# Fitting a nanobody to BrxF

The site on the bacterial BREX-3 system P-loop-containing protein BrxF poses a problem of mixed chemistry. Its helices expose leucines and a methionine among polar and acidic residues, beside a loop bearing lysine and arginine. A binder has to cover the nonpolar patch without stranding the polar groups around it.

Target sequence: MAPPLSNQVAAKIEKARQLYHRLVIVVGPPRSGKTSALRDLHDEHGWPLVNVNLALSEKLLELTAKQRALRVARIVDDIVQDQAGDTVLLDNIEMLFHPELKQDPLRLLQSLSRNRTIVATWRGVQLGSSLTYAAPDHPEFRRFEEPQALIVSSGDVPGSSGATSTQEHSA

Starting nanobody: QLQLVESGGGLVQAGGSMRLSCAASGSVSSSLDGWHRQAPGKQRELVAAIFGDRTDYDDSVKGRFTISRDNTKNTVYLQMNSLKVEDTAVYYCARLDFGGNDQPYWGQGTQVTVSS

Structure prediction before any mutation:
């Protein structure tokens, strides 16, 4: 039996603590168990779990125009800094990809992970050394090369999973 | 063009449903919209948000509340199902228009009371 996704993520968290970017990305399609895994980690370890879309929305709707002159990245950093402990679980980060916010979400996550272990859920796929967000025909589609993060996949397309695993020794 | 007006509140029995509306007086280009609530003696909290195609919910209402937007009517809705006494609050809508004024606009609120 394969280990639960939360255990796979916990193992990556331990490895991430030795890295320059202490970043773990849980990548997979919607409803692939990413949120459940983070909730299990929160319940087991007491690590703060943040709904980034909701927390950022609340801050943006409460701030005056002067305060919003601060970059969105600063607001997200403040949200994360308000959390206790050395490990923070970030769920629902899709708002960071919206064109109106003009953010580089991977770079933002990397910056947050310099002094703390950051776990983030991510709606996309890992393709070799690339990390993608959204489907290729989606307006918010993005591709990132060499993300400098530990990646845990929460689900595979059945056809691609079988093909990939059977051919990895052909080099 | 800077007004938000909530409507649809009132008294409802637990388990019931209610739909709130938030009509805006100006056109919508690109906005973040939220429904907040404030129960007596508590801080105001964001319970649902919509930005583009994406919706987000506080855990206390997820699966029961649905936020939606009709751009032709310049109106944001909150459909509330399976209502609980704990949902009793004044509900406020808020909007941040990225194409317009740099400050959020707030409605004056509508009371929702859920009786047991």
């Amino acid at each position: 039996m394969a280990p639960p996704l939360s255990n796979q993520v916990a193992a990556k968290i331990e490895k991430a603590r030795q890295l320059y970017h202490r970043l773990v990305i849980v990548v997979g399609p919607p409803r692939s168990g990413k949120t459940s895994a983070l909730r299990d980690l929160h319940d087991e370890h007491g690590w703060p779990l943040v709904n980034v879309n909701l927390a950022l929305s609340e801050k943006l709707l409460e701030l005056t125009a002067k305060q919003r002159a601060l970059r969105v990245a600063r607001i997200v950093d403040d949200i994360v800094q308000d959390q206790a402990g050395d490990t923070v679980l970030l769920d629902n980060i899709e708002m960071l990809f919206h064109p109106e916010l003009k953010q580089d979400p991977l770079r933002l996550l990397q910056s947050l992970s310099r002094n703390r272990t950051i776990v983030a859920t991510w709606r996309g796929v890992q393709l070799g050394s690339s990390l993608t967000y959204a489907a290729p025909d989606h307006p918010e589609f993005r591709r990132f090369e060499e993300p400098q993060a530990l990646i845990v996949s929460s689900g595979d397309v059945p056809g691609s999973s079988g093909a990939t695993s059977t051919q990895e020794h052909s080099a | 063009q800077l007004q938000l007006v909530e409507s649809g509140g009132g008294l409802v029995q637990a388990g019931g449903s209610m739909r709130l509306s938030c009509a805006a007086s100006g056109s919508v280009s690109s906005s973040l919209d939220g429904w907040h609530r404030q129960a007596p003696g508590k801080q105001r909290e964001l319970v649902a948000a919509i930005f583009g195609d994406r919706t987000d919910y506080d855990d206390s209402v997820k699966g029961r509340f649905t936020i939606s937007r009709d751009n032709t009517k310049n109106t944001v809705y909150l459909q509330m199902n399976s209502l609980k006494v704990e949902d009793t609050a004044v509900y406020y809508c808020a909007r941040l228009d990225f194409g317009g004024n740099d400050q959020p606009y707030w409605g004056q609120g509508t009371q929702v009371t859920v009786s047991s």

Every structure and binding outcome here is computed, not measured. Numbering is sequential along each chain rather than by antibody convention.

At the start, binder L32 lies against target S57, L60, L61 and M95, and binder F51 against target M95, H98 and L101. The framework meets the target helix around S57, while CDR3 reaches target R68 and L101. Each trial is compared with the parent, the best design so far.

## 1. S30H, R95I, D102W

Introduced into the binder, S30H, R95I and D102W leave predicted affinity about the same. In CDR3, W102 lies against target L60, V72 and L101, but this position's backbone hydrogen bond to target R68 disappears. H30 loosens from target E100, and I95 remains peripheral. New packing may simply offset the losses. The parent stays.

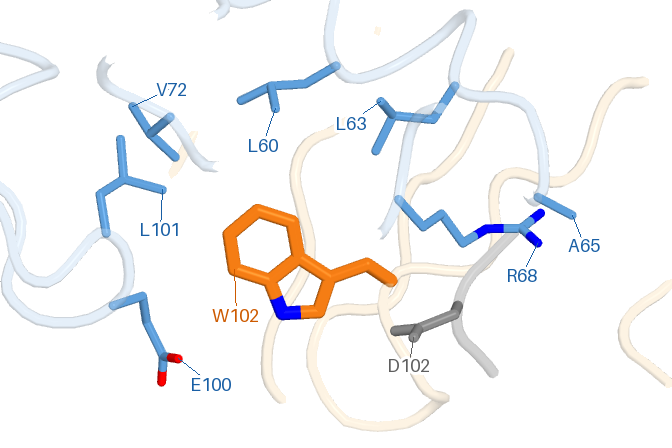
D102W, with the old side chain gray and the new one orange, among target residues in blue, including L60, R68, V72 and L101. These views use one predicted model apiece and draw its polar contacts as dashes; the text counts only contacts that most of the models share.

## 2. F51P, R54Y, R95W

With F51P, R54Y and R95W, the binder is expected to bind far less tightly. No reliable complex emerges. The mutations remove the ring covering target M95 and the arginine paired with target E140, and proline may distort CDR2. Their effects cannot be separated, and none is kept.

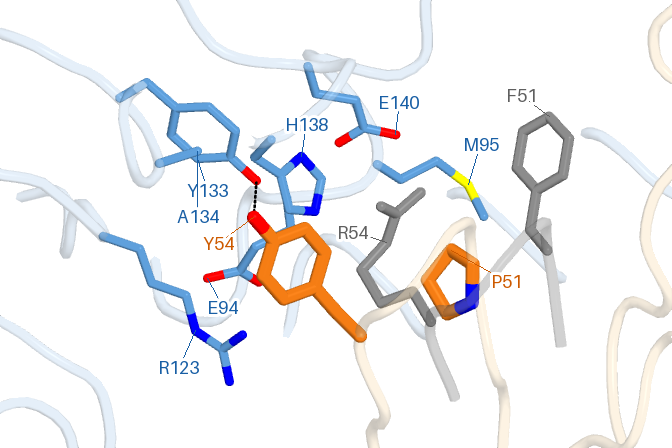
R54Y and F51P near target E94, M95, R123 and E140.

## 3. F51L

With F51L, predicted binding holds steady. Leucine keeps contact with target M95 and H98 but no longer reaches L101. Elsewhere, target R68 exchanges its hydrogen bond with binder D102 for contact with binder F98. The aromatic ring at 51 appears dispensable, but the parent is unchanged.

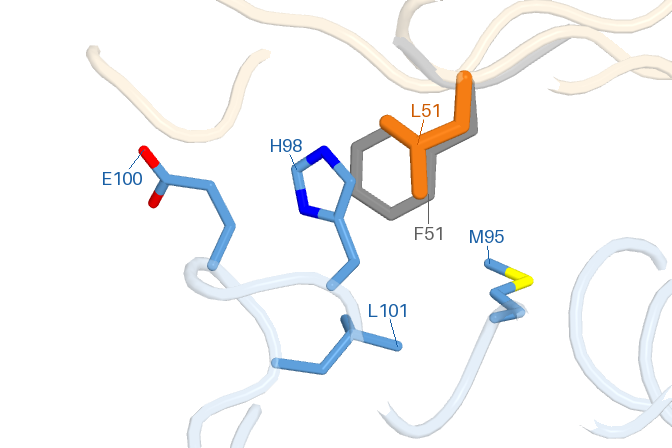
F51L beside target M95, H98, E100 and L101.

## 4. L32W, A94Y

L32W and A94Y give a predicted affinity that is severely compromised. The binder cannot be placed with confidence. In the parent, L32 nestles among target S57, L60, L61 and M95, and A94 grazes target L61. Large aromatics plausibly overcrowd this region, though either could be responsible. Both are dropped.

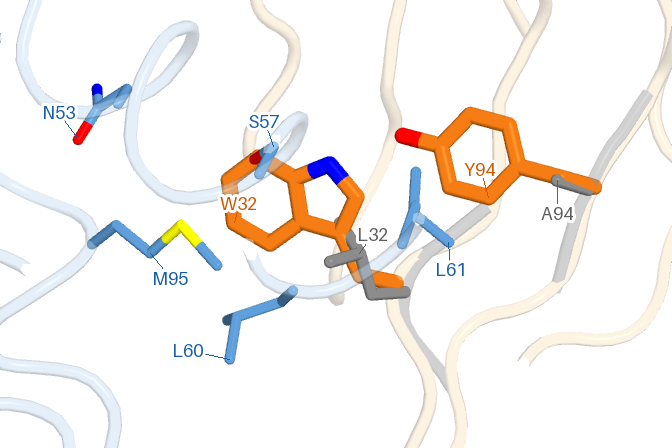
L32W and A94Y, laid onto the parent's pose, near target S57, L60, L61 and M95.

## 5. D33K, D56W

With D33K and D56W, the binder is expected to bind about as tightly. W56 gives up the aspartate's hydrogen bond to target N53 but rests against N53 and M95, perhaps an even exchange. Position 33 only brushes target L61 with either charge. The parent stands.

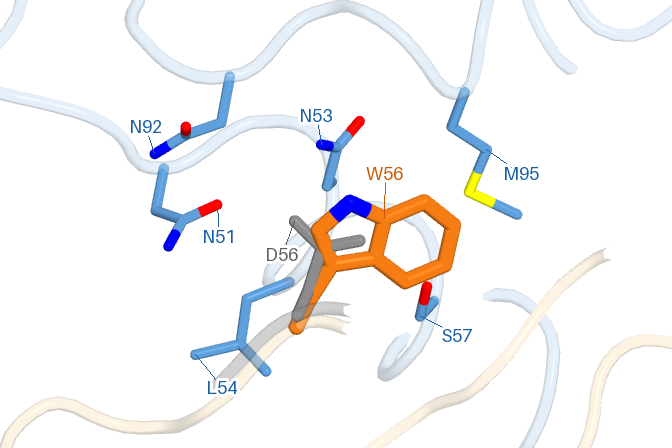
D56W near target N51, N53, N92 and M95.

## 6. G34H

With G34H, modelled binding weakens. Histidine presses against target S57 and L61, where glycine hardly reaches, and binder L32 loses target L60 and L61. The added bulk seems to displace more useful leucine packing, despite new hydrogen bonds to target H98 and N92 elsewhere. Glycine stays.

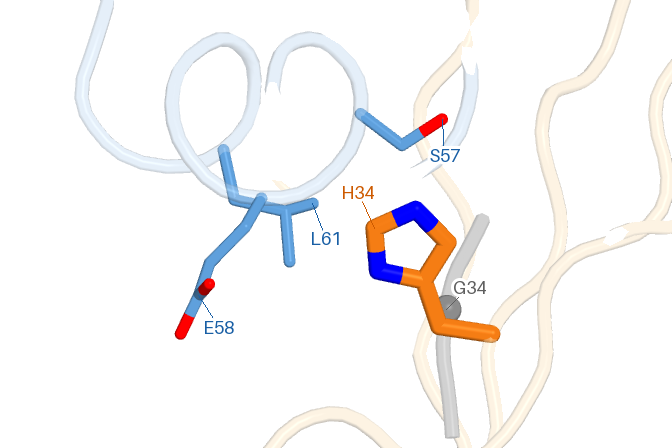
G34H beside target S57, E58 and L61.

## 7. G100K, D102P

Introduced into CDR3, G100K and D102P improve predicted affinity. P102 trades the backbone hydrogen bond to target R68 for packing against target L70, while K100 finds no stable partner. Proline may help by stiffening the loop as it adds nonpolar contact, but its effect is not isolated. Both mutations enter the new parent.

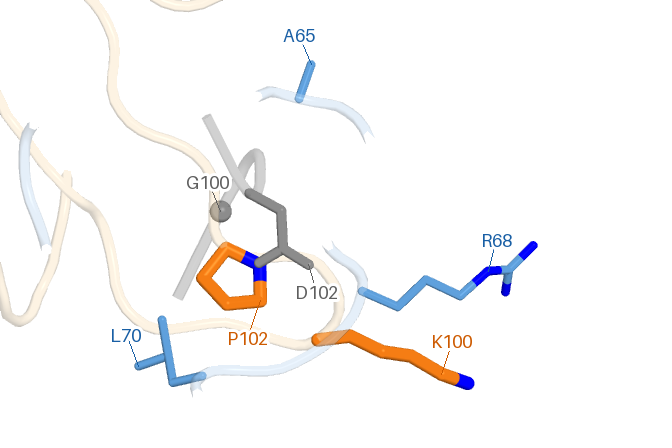
D102P and G100K with target A65, R68 and L70.

## 8. A49Y, F98I

With A49Y and F98I, the binder is expected to bind much less tightly. Y49 spreads over target N53, L54, S57 and M95, while binder L32 loses M95 and binder D56 loses N53. Tyrosine may be crowding out its neighbours. I98 also retains only target L101, giving up L70 and E100. Neither mutation is kept.

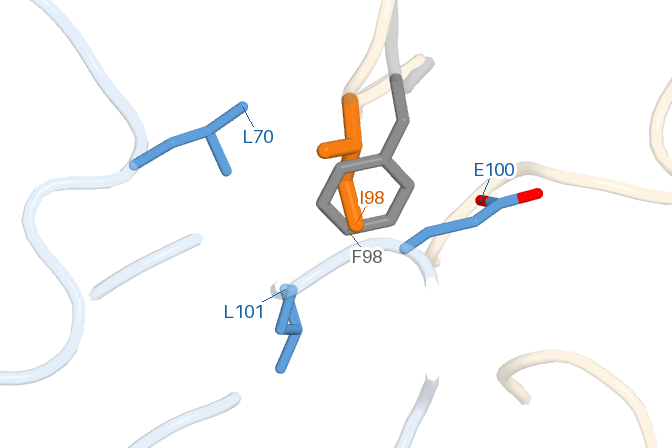
F98I beside target L70, E100 and L101.

## 9. S30G, D56S, F98L

With S30G, D56S and F98L, predicted binding weakens. S56 touches target N53 and L54 but lacks the hydrogen bond to N53. L98 holds only target L101, G30 has no lasting contact, and binder W106 loses its hydrogen bond to the target L61 backbone. Several small losses may add up. The parent remains.

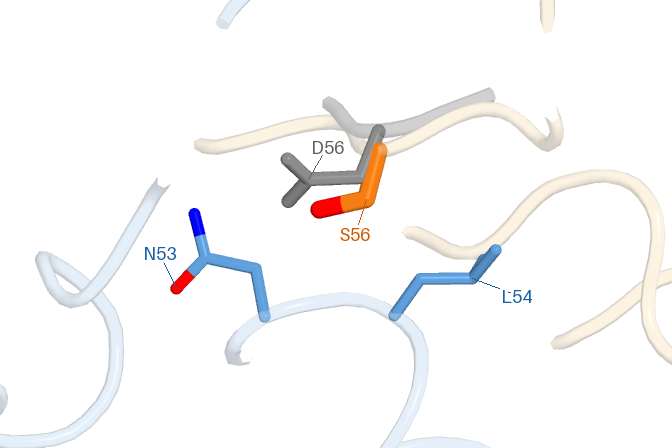
D56S beside target N53 and L54.

## 10. L32Y, R54Q, Y57H

Together, L32Y, R54Q and Y57H give a sharply reduced computed affinity. The binder shifts: Y32 misses target L60 and M95, and binder H36 leaves target L61. Q54 gains a hydrogen bond to target R123, and H57 stays marginal. A poor aromatic fit at 32 would agree with trial 4, but remains an inference. The set is dropped.

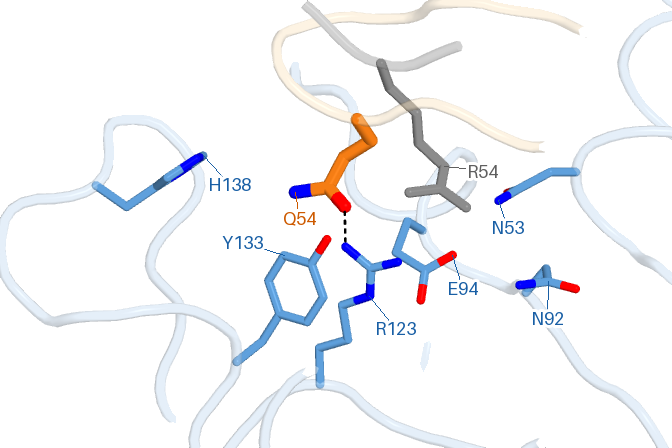
R54Q near target E94, R123 and Y133.

## 11. G52Q, F98N, N101Y

With G52Q, F98N and N101Y, far looser binding is expected. There is no dependable pose to explain why. Polar asparagine may be a poor substitute for a ring lying against target L70 and L101, or CDR2 may need its flexible glycine. The parent is retained.

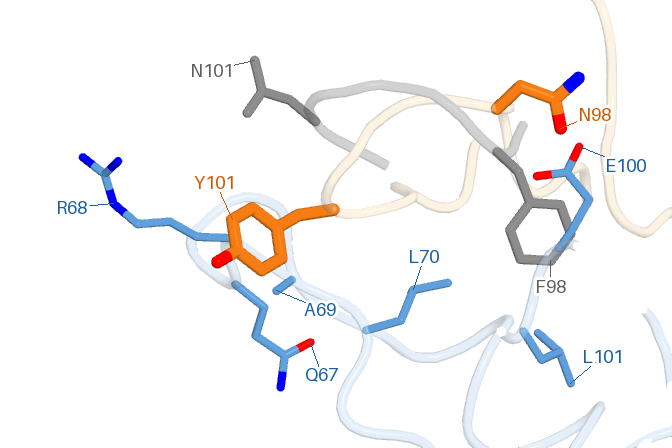
F98N and N101Y, laid onto the parent's pose, near target R68, L70, E100 and L101.

## 12. P104T

With P104T, predicted binding improves. Threonine preserves the packing against target L61 and adds a hydrogen bond to the target L60 backbone, which proline cannot donate. Nearby, binder N101 meets target K66, and binder P102 pairs backbone to backbone with target Q67. CDR3 appears to settle more closely along the target loop. T104 joins the parent.

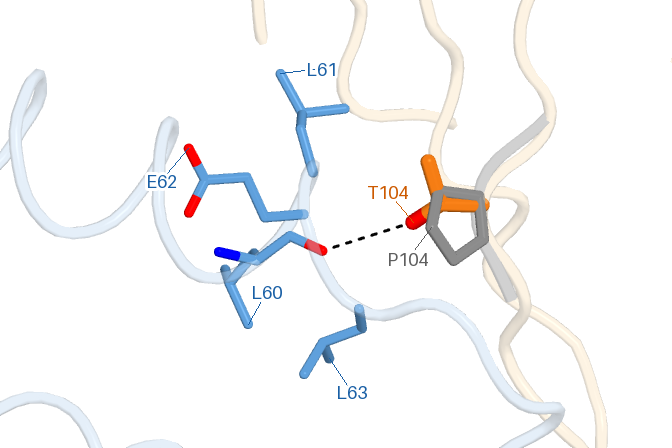
P104T beside target L60, L61, E62 and L63.

## 13. F51L

Introduced into this parent, F51L gives a predicted affinity that is conserved. Leucine again keeps target M95 and H98 and loses L101. Binder Q103 and T104 gain hydrogen bonds to the target backbone at T64 and L63, yet these bring no clear benefit. The parent keeps F51.

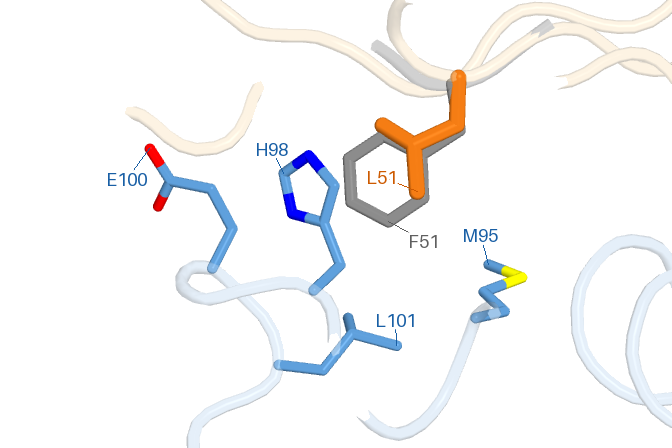
F51L with target M95, H98, E100 and L101.

## 14. K100Q

With K100Q, the binder is expected to bind about as tightly. Both side chains only skim the target loop near R68. The positive charge thus seems unimportant, which points toward P102 in trial 7, although replacing glycine could itself matter. K100 stays.

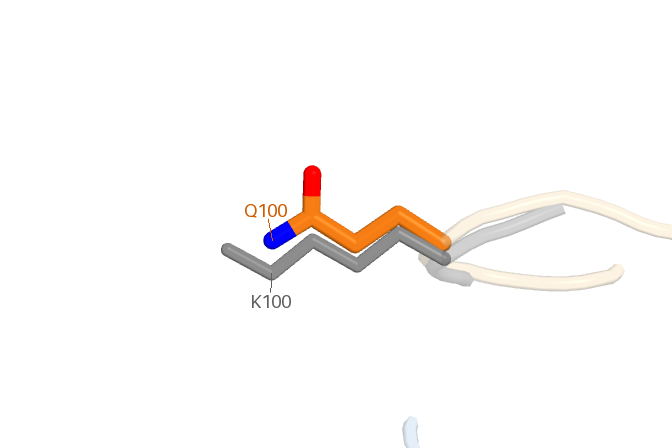
K100Q, with no target residue close enough to be drawn.

## 15. F51L, R54I, F98L

With F51L, R54I and F98L, modelled binding improves. I54 lies against target E94 and M95. It forfeits arginine's salt bridge to target E140 and hydrogen bond to Y133, but removes a positive charge near target R123. L51 covers target M95, H98 and L101, L98 keeps target E100, and binder D56 gains a hydrogen bond to target N51.

Since F51L alone is neutral and F98L appears in a weaker variant, R54I is the likeliest contributor, though it is untested alone. All three are carried forward.

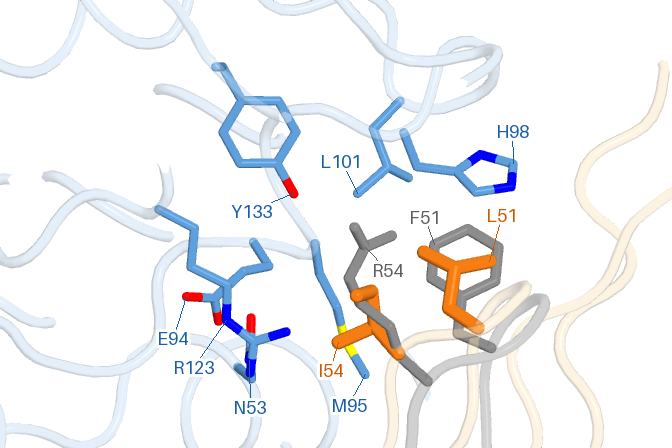
R54I and F51L near target E94, M95, H98, L101 and R123.

## 16. S30G, D56N, P102E

Introduced together, S30G, D56N and P102E compromise predicted affinity. N56 removes a negative charge near target E94, but exchanges hydrogen bonds to target N51 and N53 for bonding to N92. E102 bonds through its backbone to target R68 and loses Q67 and L70. Either exchange could be costly, while contacts at 30 scarcely change. The parent stands.

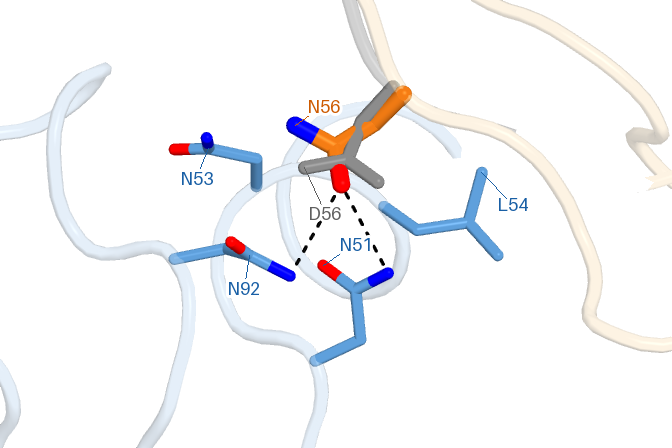
D56N among target N51, N53, L54 and N92.

## The resulting design

The best design comes from trial 15 and carries F51L, R54I, F98L, G100K, D102P and P104T. Its interface is confidently modelled, and it is predicted to bind far better than the start.

Final sequence: QLQLVESGGGLVQAGGSMRLSCAASGSVSSSLDGWHRQAPGKQRELVAAILGDITDYDDSVKGRFTISRDNTKNTVYLQMNSLKVEDTAVYYCARLDLGKNPQTYWGQGTQVTVSS

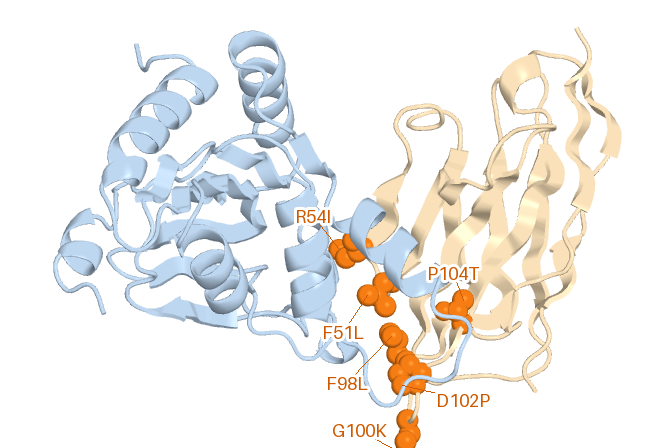
The whole final complex, with the target pale blue, the binder pale orange and side chains that differ from the start as orange spheres.

## What BrxF wants from a binder

The predictions favor moderately sized nonpolar side chains over the target helices. Binder L32 spans target L60, L61 and M95, supported by binder H36, L46 and L96. Position 51 accepts leucine or phenylalanine, and isoleucine at 54 appears to suit the surface near target M95 and R123. Position 98 takes phenylalanine or, alongside L51 and I54, leucine.

Along the target's L60 to Q67 stretch, the predictions favor hydrogen bonds to the backbone. Binder T104 is the one gain isolated by a single mutation, and P102 probably helps shape CDR3. Elsewhere, binder D59 pairs with target R39, and binder D56 bonds to target N51 and N53. Tryptophan is tolerated at 56, while serine and asparagine occur only in weaker variants that also carry S30G.

The main thing to avoid is added bulk near target S57 and L61. Histidine at binder 34 weakens predicted binding by itself, and aromatics at 32, 49 and 94 all occur in much poorer combinations. New contacts there seem to be worth less than the packing they displace.